# Nanobody design against an SCP domain-containing protein

The target is an SCP domain-containing protein from Rozella allomycis.

Target sequence: MYRCIFLLFSAFVFDYCSATMSSADANKLLALTNQHRASIGLNALQLDGKLTAAAEGHSIAQAQTKTMSHNGLDSRIANCGFPGIVWAENVGMSENKPINVAEMHKGWLNSPKHRANIEKAGLTHVGFGLAANGNFLYYTEFFGGVASGSKYSGTKPQGRPSNSQRSSSTGRRSLSDQLAINRFKR

Starting nanobody, numbered sequentially along the chain: QVQLVESGGGLVQAGGSLRLSCAASGFDISKHNFAWYRQAPGKEREWVAAILDAGGITRYADSVKGRFTISRDNAKNTVYLQMNSLKPEDTAVYYCNVAIDRGPRRTTNYWGQGTQVTVSA

Co-folded model of the target and the binder:
């Protein structure tokens, strides 16, 4: 059971539960992503703190509204501070399941549009986000690309303690087939 | 065949202005993201500015914010970098870059040959 936090917004109170992706889960998801990319001849990606902050914020927004979407993508790109011109985003949701980044990654790879984002050439960095509301988990992966040979070391995401307390439940799985970053694909 | 050709570089005194052009051929610029990079002697190439397809979003490195403006003219198939209040630290070869996404695993970065900008004290 994830803790519910009342988020005060001026004239409104929002009730949400959240879980931040642990550093262990983020590194596992990165390793799976890079294993797949290497298998098809693509460069490894690095975690980036700016992309991570944007992905975390988006997962929280999805948890608050209980809706998977790419809403606000223009603002994430504009405001996250990551340089470059290549972008992609995948979102996912699970219901009545513990946190499982390997399962989410497999689900993205089994979806042609999500797989295309993971396989996008020109990417160099990624950030991951996770938030919970009740029995729903909202995952975000937010990719960015900086041209090869350029000076950008980025900022590493600040690690978080594992928060692997899980609800014990049975239920339905769902994996969103959300189209990521269509406005930048041609 | 995709090509990018930069022009407009030259020698300018500190405080002066230059406008760089990146003429594109072989594709329609209106649907692609562009960046300017620069490389000073003995240094790694660094990002300067980007213009994104979506809504004409523009982004700048901190070192050039407020001084440089990236823009595009779709009718001329050309991207520009207006550089104002130039400093000796802006001396570099400037490169135009486009990423063209043709589908899964098919994003290609293209570069121009570069144009030299030299800012004298």

All structures and outcomes here are computed predictions, and none has been checked by experiment.

Trial 1. Asp101→Asn removes the charge from a CDR3 residue that forms a salt bridge with the target's Lys120. The variant is predicted to bind worse than the starting design, which remains the parent. No reliable bound arrangement emerges. Asn is close to Asp in size, so the missing charge probably matters in this setting.

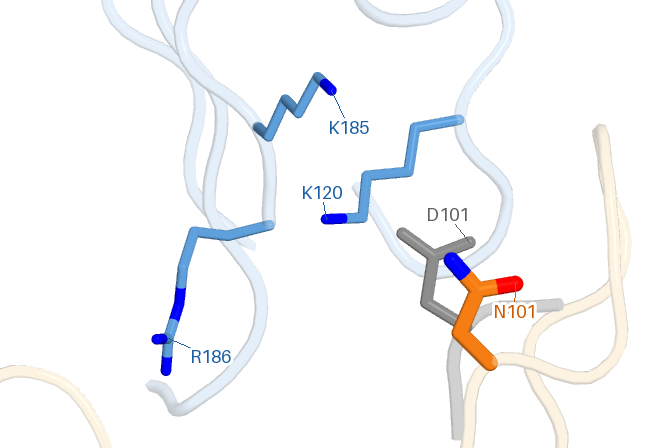
Asp101→Asn near the target's Lys120, Lys185 and Arg186, with the old side chain gray, the new one orange and target residues blue. Dashes in these pictures mark polar contacts in a single prediction; the description keeps to bonds found in a majority of the models.

Trial 2. Asn109→Glu alters a CDR3 residue that only grazes the target's Gly122. This design is predicted to bind better and becomes the parent. Glu109 lies against the target's Ala147 and hydrogen-bonds to both the backbone and side chain of Ser148, probably because its longer reach brings good acceptors to that loop. Elsewhere, the binder's Arg59 gains a hydrogen bond to the backbone of target Ala78, while binder Ala35 loses its packing against target Ile85.

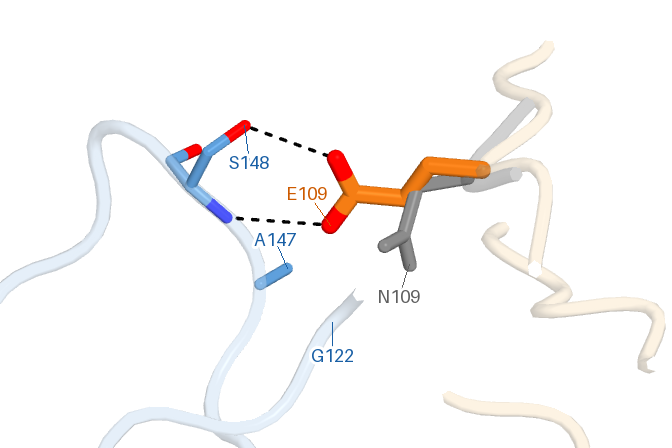
Asn109→Glu with the target's Gly122, Ala147 and Ser148.

Trial 3. Asn97→Thr falls at the base of CDR3, in faint contact with the target's Ile85 and Ala147. Predicted binding is much worse, and the parent stays. The variant cannot be placed on the target with confidence. Such light contacts do not explain the loss, though a branched side chain might disturb the footing of CDR3.

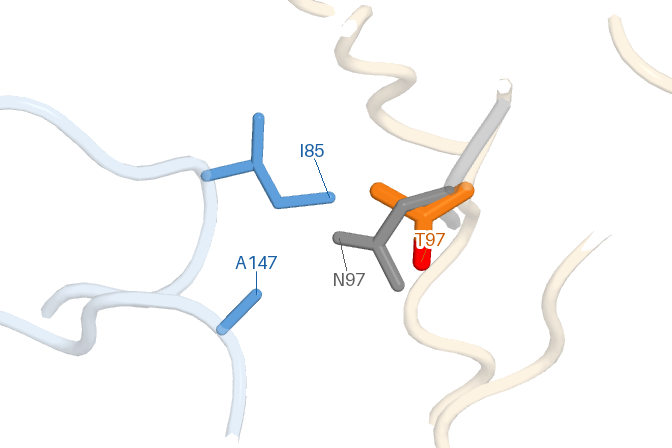
Asn97→Thr with the target's Ile85 and Ala147.

Trial 4. Ile57→Met and Glu109→Asn come together. In CDR2, Ile57 rests on the target's helical Asp74 and Ala78, while Glu109 holds target Ala147 and Ser148. The pair is predicted to bind worse and is dropped. Its position on the target is uncertain. Undoing the gain of trial 2 could be enough to explain this, so Met57 cannot be judged separately.

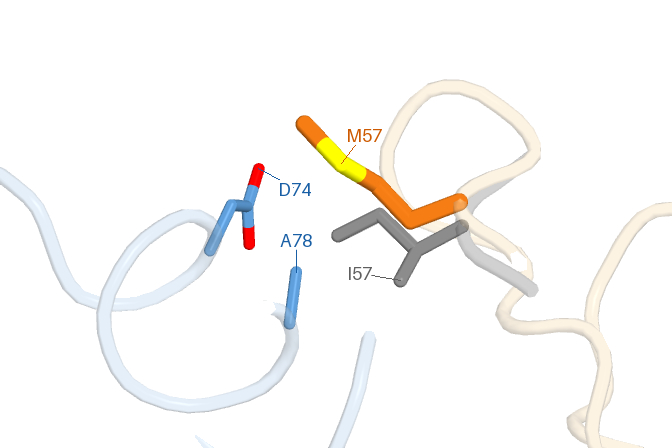
Ile57→Met with the target's Asp74 and Ala78.

Trial 5. Asn97→Thr returns with Arg105→Phe, also in CDR3. Asn97 skims the target's Ile85 and Ala147, and Arg105 lies against target Ile40 and Glu119, forming a salt bridge with the latter. The variant is predicted to bind much worse, so neither swap is kept. No dependable complex results. Phe cannot form the salt bridge, but Thr97 alone already brings a large loss, which hides any cost of Phe105.

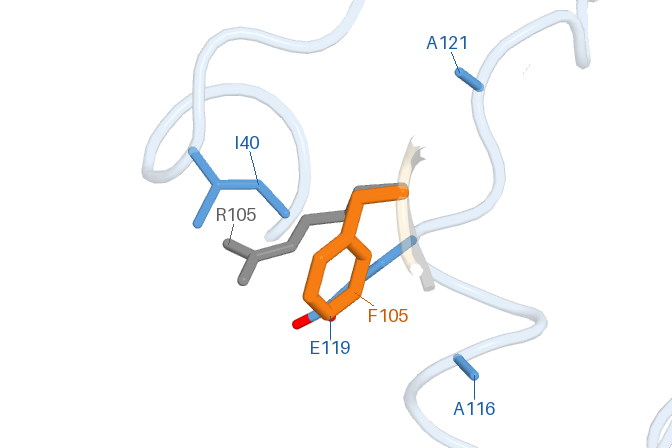
Arg105→Phe with the target's Ile40, Ala116, Glu119 and Ala121.

Trial 6. Ala54→Ser and Arg59→His both alter CDR2. Ala54 brushes the target's Asp74, while Arg59 lies along target Ala78 and Gly81 and hydrogen-bonds to the Ala78 backbone. The result is predicted to bind much better and takes over as the parent. Ser54 hydrogen-bonds to Asp74. His59 nestles among the target's Ile77, Ala78, Pro83 and Trp87 and hydrogen-bonds to the backbone of Gly84. A compact polar ring plausibly suits this largely nonpolar hollow better than a long charged chain, although neither swap is tested alone. The binder gives up Tyr37's hydrogen bond to target Ala147 and Ile57's packing against target Ala78.

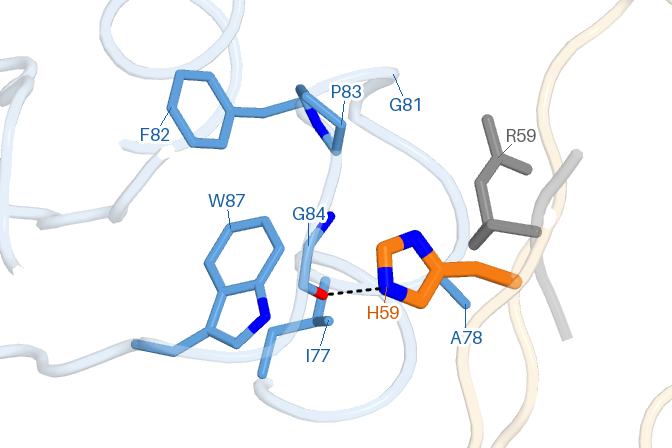
Arg59→His with the target's Ile77, Ala78, Pro83, Gly84 and Trp87.

Trial 7. Ala50→Leu in CDR2 accompanies Arg106→Lys in CDR3. Ala50 sits at the edge of contact with the target's Gly84 and Ile85, as does Arg106 with target Ala121. Together they are predicted to bind much worse, and both are discarded. The placement on the target is unreliable. Lys preserves the charge, so crowding by Leu50 seems the likelier cause, but it is not isolated.

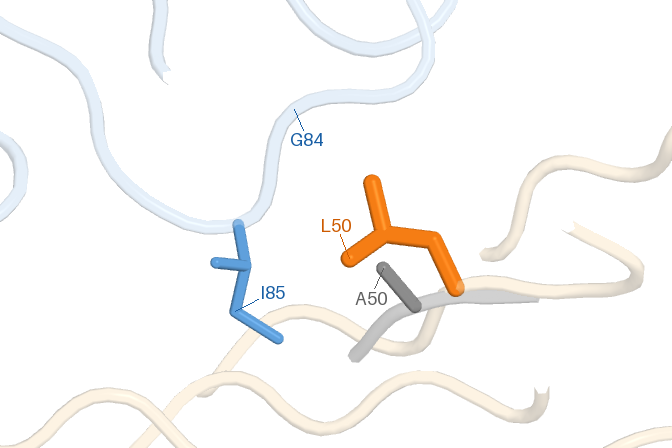
Ala50→Leu with the target's Gly84 and Ile85.

Trial 8. Thr58→Val in CDR2 is paired with Asp101→Ser. Thr58 grazes the target's Ala78, and in this parent Asp101 makes only slight contact with target Lys120. Predicted binding is about the same, and the parent is retained. The binder shifts, with Val58 still grazing Ala78 and Ser101 finding no stable partner. Unlike in trial 1, there is no salt bridge to lose, which may be why removing the charge is tolerated.

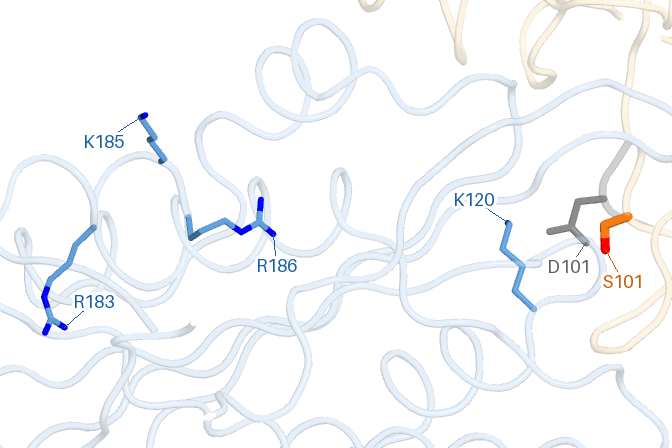
Asp101→Ser with the target's Lys120, Arg183, Lys185 and Arg186.

Trial 9. Ala50→Val is combined with Gly103→Trp. Ala50 lightly meets the target's Gly84 and Ile85, and Gly103 in CDR3 has no lasting contact. This variant is predicted to bind much worse and is set aside. No convincing bound arrangement appears. As in trial 7, position 50 may lack room for a larger side chain, though replacing a flexible Gly with Trp could also distort CDR3.

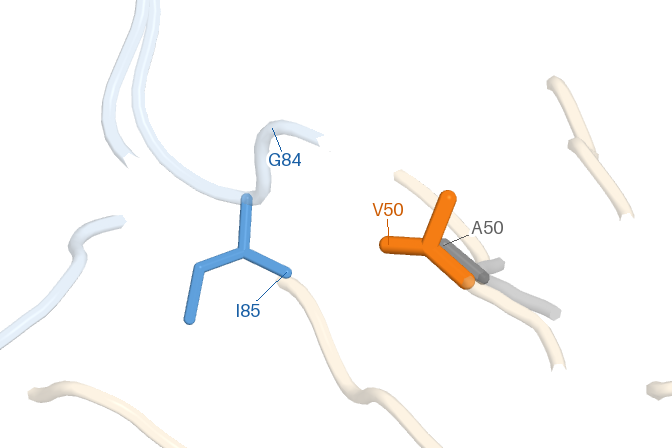
Ala50→Val with the target's Gly84 and Ile85.

Trial 10. Asp101→Tyr puts an aromatic ring where the binder only brushes the target's Lys120. The design is predicted to bind about as well as the parent and does not replace it. Tyr101 rests against target Lys120 and Arg186. Rings can lie along such long side chains, but these flexible partners may offer little net gain.

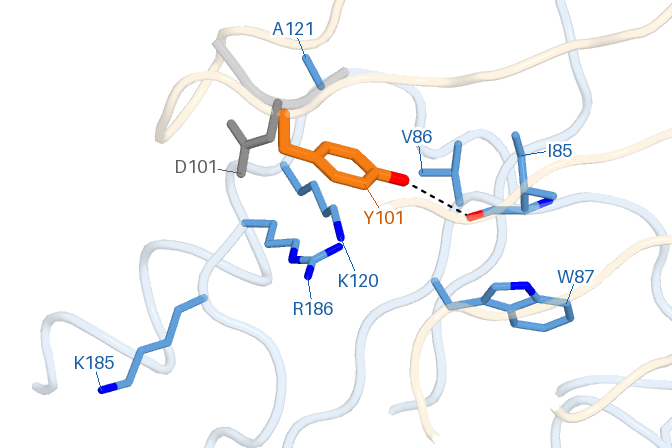
Asp101→Tyr with nearby target residues, including Lys120, Ala121 and Arg186.

Trial 11. Ala99→Leu and Arg106→Ser both change CDR3. Ala99 sits against the target's Ile85, and Arg106 just reaches target Ala121. The combination is predicted to bind worse and is not carried forward. The binder moves, and Leu99 meets target Val86 instead of Ile85. Ser106 stays in faint contact with Ala121, and binder Tyr37 regains its hydrogen bond to the target's Ala147 backbone. Leu may be too long for the original fit, though Ser106 could contribute.

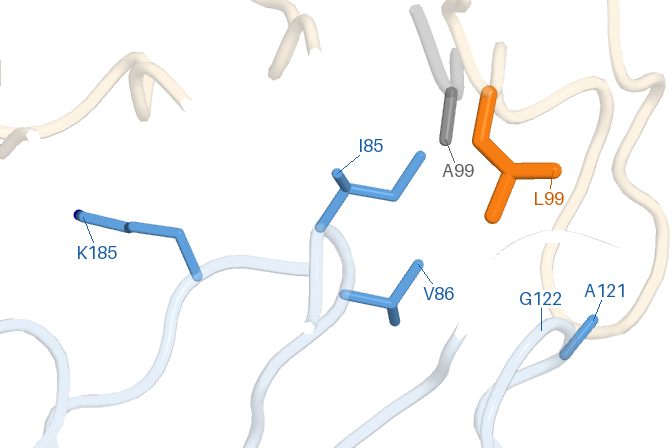
Ala99→Leu with the target's Ile85, Val86 and Ala121.

Trial 12. Leu52→Tyr in CDR2 comes with Val98→Tyr in CDR3. Leu52 leans on the target's Ile77, while Val98 has marginal contact with target Ile85. The double swap is predicted to bind much worse, leaving the parent in place. The complex cannot be modelled with confidence. Either ring might crowd the interface or disturb the nanobody's own packing.

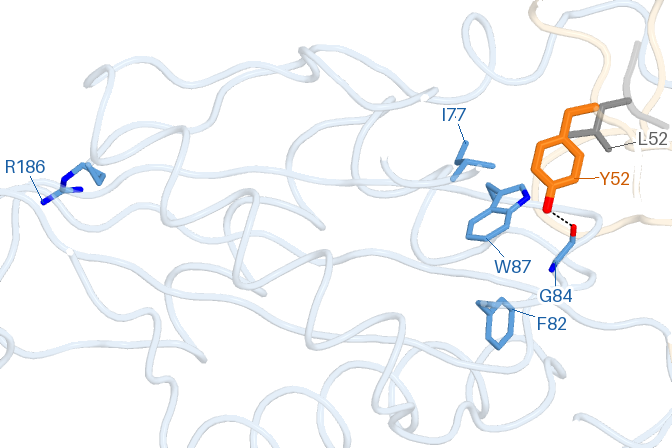
Leu52→Tyr with the target's Ile77, Phe82, Gly84 and Trp87.

Trial 13. Asn33→Val in CDR1 is joined by Ala99→Glu. Both old residues lie against the target's Ile85, and Asn33 also hydrogen-bonds to its backbone. Predicted binding is much worse, and the pair is dropped. No trustworthy placement is found. Val's side chain cannot make that hydrogen bond, and Glu brings a charge to a nonpolar patch, so either could be responsible.

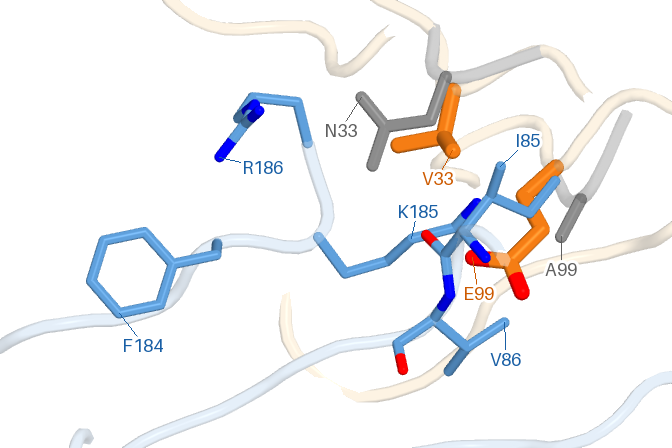
Ala99→Glu and Asn33→Val, laid onto the parent's pose, near the target's Ile85 and Val86.

Trial 14. Ala35→Val in CDR1 is tried with Ala99→Leu. Ala35 grazes the target's Ile85, and Ala99 sits against it. The variant is predicted to bind much worse and is not kept. Both new side chains press on Ile85, but the binder shifts. Its Arg45 loses a backbone hydrogen bond with target Lys151 and its Trp111 leaves target Ala147, although its Arg105 gains a hydrogen bond to the backbone of target Ile40. The combined bulk probably levers the framework away from the target.

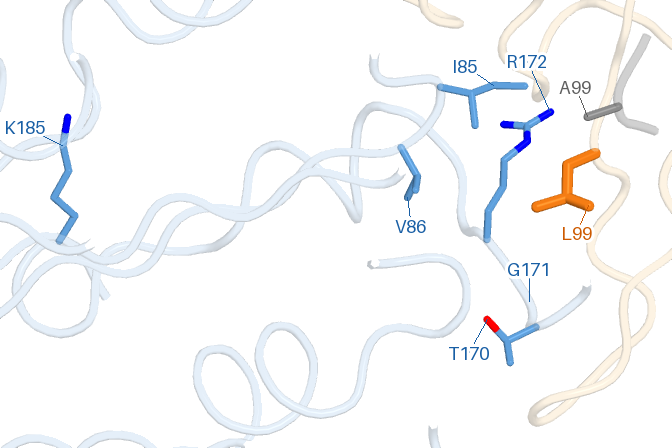
Ala99→Leu with nearby target residues, including Ile85 and Val86.

Trial 15. Ala99→Val is paired with Asp101→Tyr. Ala99 rests on the target's Ile85, and Asp101 brushes target Lys120. This design is predicted to bind better and becomes the parent. Val99 covers both Ile85 and Val86 of the target, while Tyr101 lies against target Lys120 and Ala121 and hydrogen-bonds to the Ala121 backbone. Because Tyr101 alone makes little difference in trial 10, the gain appears to need Val99, by itself or in cooperation with the ring. Val may fill the space without the displacement seen in the Leu99 variants.

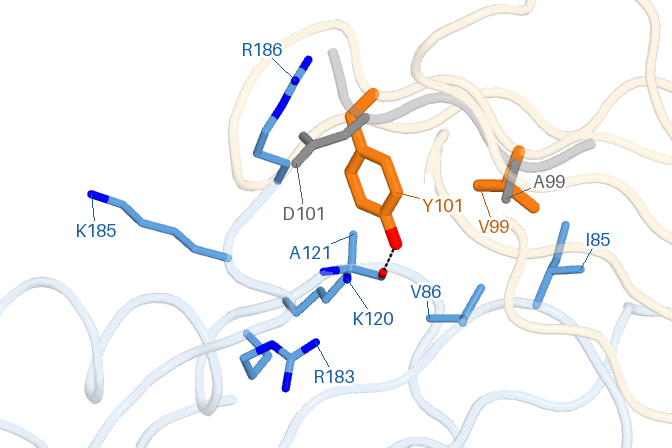
Asp101→Tyr and Ala99→Val with the target's Ile85, Val86, Lys120 and Ala121.

Trial 16. Ser54→Glu changes a CDR2 residue that, in this parent, no longer keeps a consistent contact with the target. Predicted binding is essentially unchanged, so Ser54 stays. Glu54 finds no regular partner either, suggesting that the position is now mostly exposed to solvent.

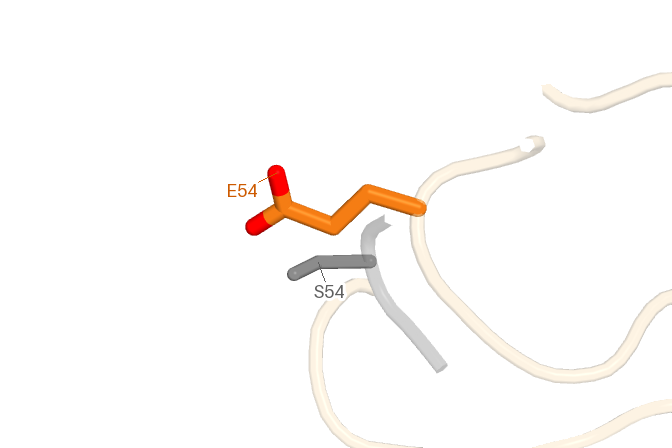
Ser54→Glu, with no target residue close enough to be drawn.

Trial 17. Pro104→Asp and Glu109→Val both lie in CDR3. Pro104 skims the target's Glu119, Lys120 and Ala121, and Glu109 rests on target Ala147 while hydrogen-bonding to Ser148. The pair is predicted to bind much worse and is discarded. The binder shifts, leaving Asp104 just reaching Ala121 and Val109 just reaching Ser148. Binder His59 gains packing against target Gly84, but binder Arg45, Trp47 and Leu52 lose their respective contacts with target Lys151, Gly84 and Ile85. Losing the Ser148 hydrogen bonds is a likely cause, and removing Pro may also loosen the loop.

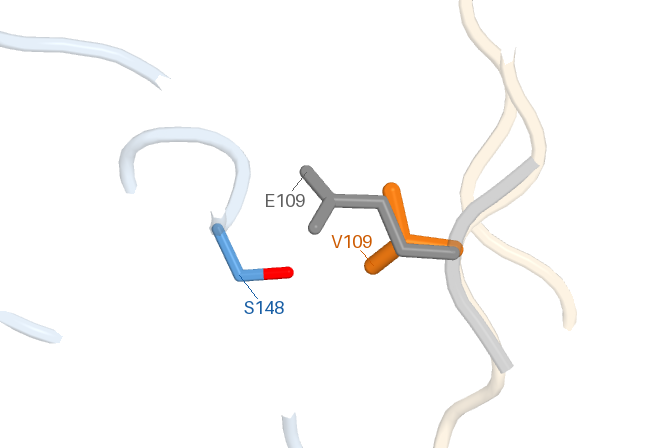
Glu109→Val beside the target's Ser148, with the parent laid onto the new pose.

The best design overall comes from trial 15 and carries Ala54→Ser, Arg59→His, Ala99→Val, Asp101→Tyr and Asn109→Glu. It is predicted to bind much better than the starting nanobody, with a confidently modelled interface.

Final sequence: QVQLVESGGGLVQAGGSLRLSCAASGFDISKHNFAWYRQAPGKEREWVAAILDSGGITHYADSVKGRFTISRDNAKNTVYLQMNSLKPEDTAVYYCNVVIYRGPRRTTEYWGQGTQVTVSA

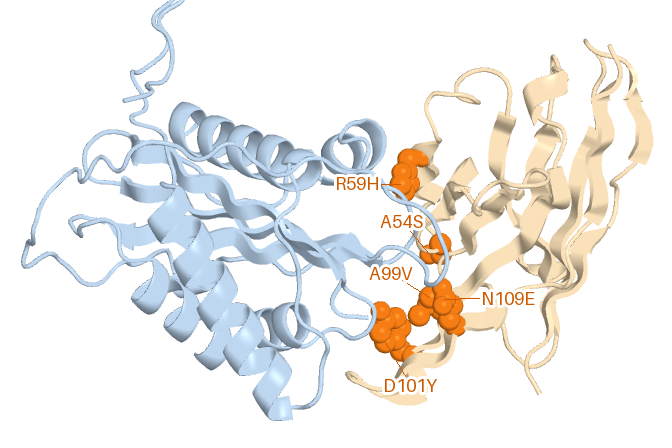
The final complex, with the target pale blue, the binder pale orange and side chains that differ from the start shown as orange spheres.

The predictions favor a close fit around the target's Ile85 and Val86, with a hydrogen-bonding Asn at binder position 33 and a compact nonpolar Val at 99. In the neighboring hollow, lined by target Ile77, Ala78, Pro83 and Trp87, they favor His59, a ring that can also bond to the Gly84 backbone. The binder's Trp47, Leu52 and Ile57 add nonpolar packing around it.

At the target's loop from Ala147 to Lys151, the predictions favor a long hydrogen-bond acceptor, Glu109, reaching Ser148. The binder's framework supports this side, with Tyr37 and Trp111 against target Ala147, and Glu44 and Arg45 holding target Lys151 by a salt bridge and a backbone hydrogen bond. Near target Lys120 and Ala121, the binder's Tyr101 is favored in company with Val99, while positions 54 and 58 appear more tolerant.

The predictions argue against Thr at binder position 97 and against giving up Glu109. They also suggest avoiding Leu or Glu at 99, Val at 33, and extra bulk at 35, 50, 52 or 98, although those swaps appear only in pairs. Added contact with the target's Ile85 seems useful only while the rest of the interface stays seated.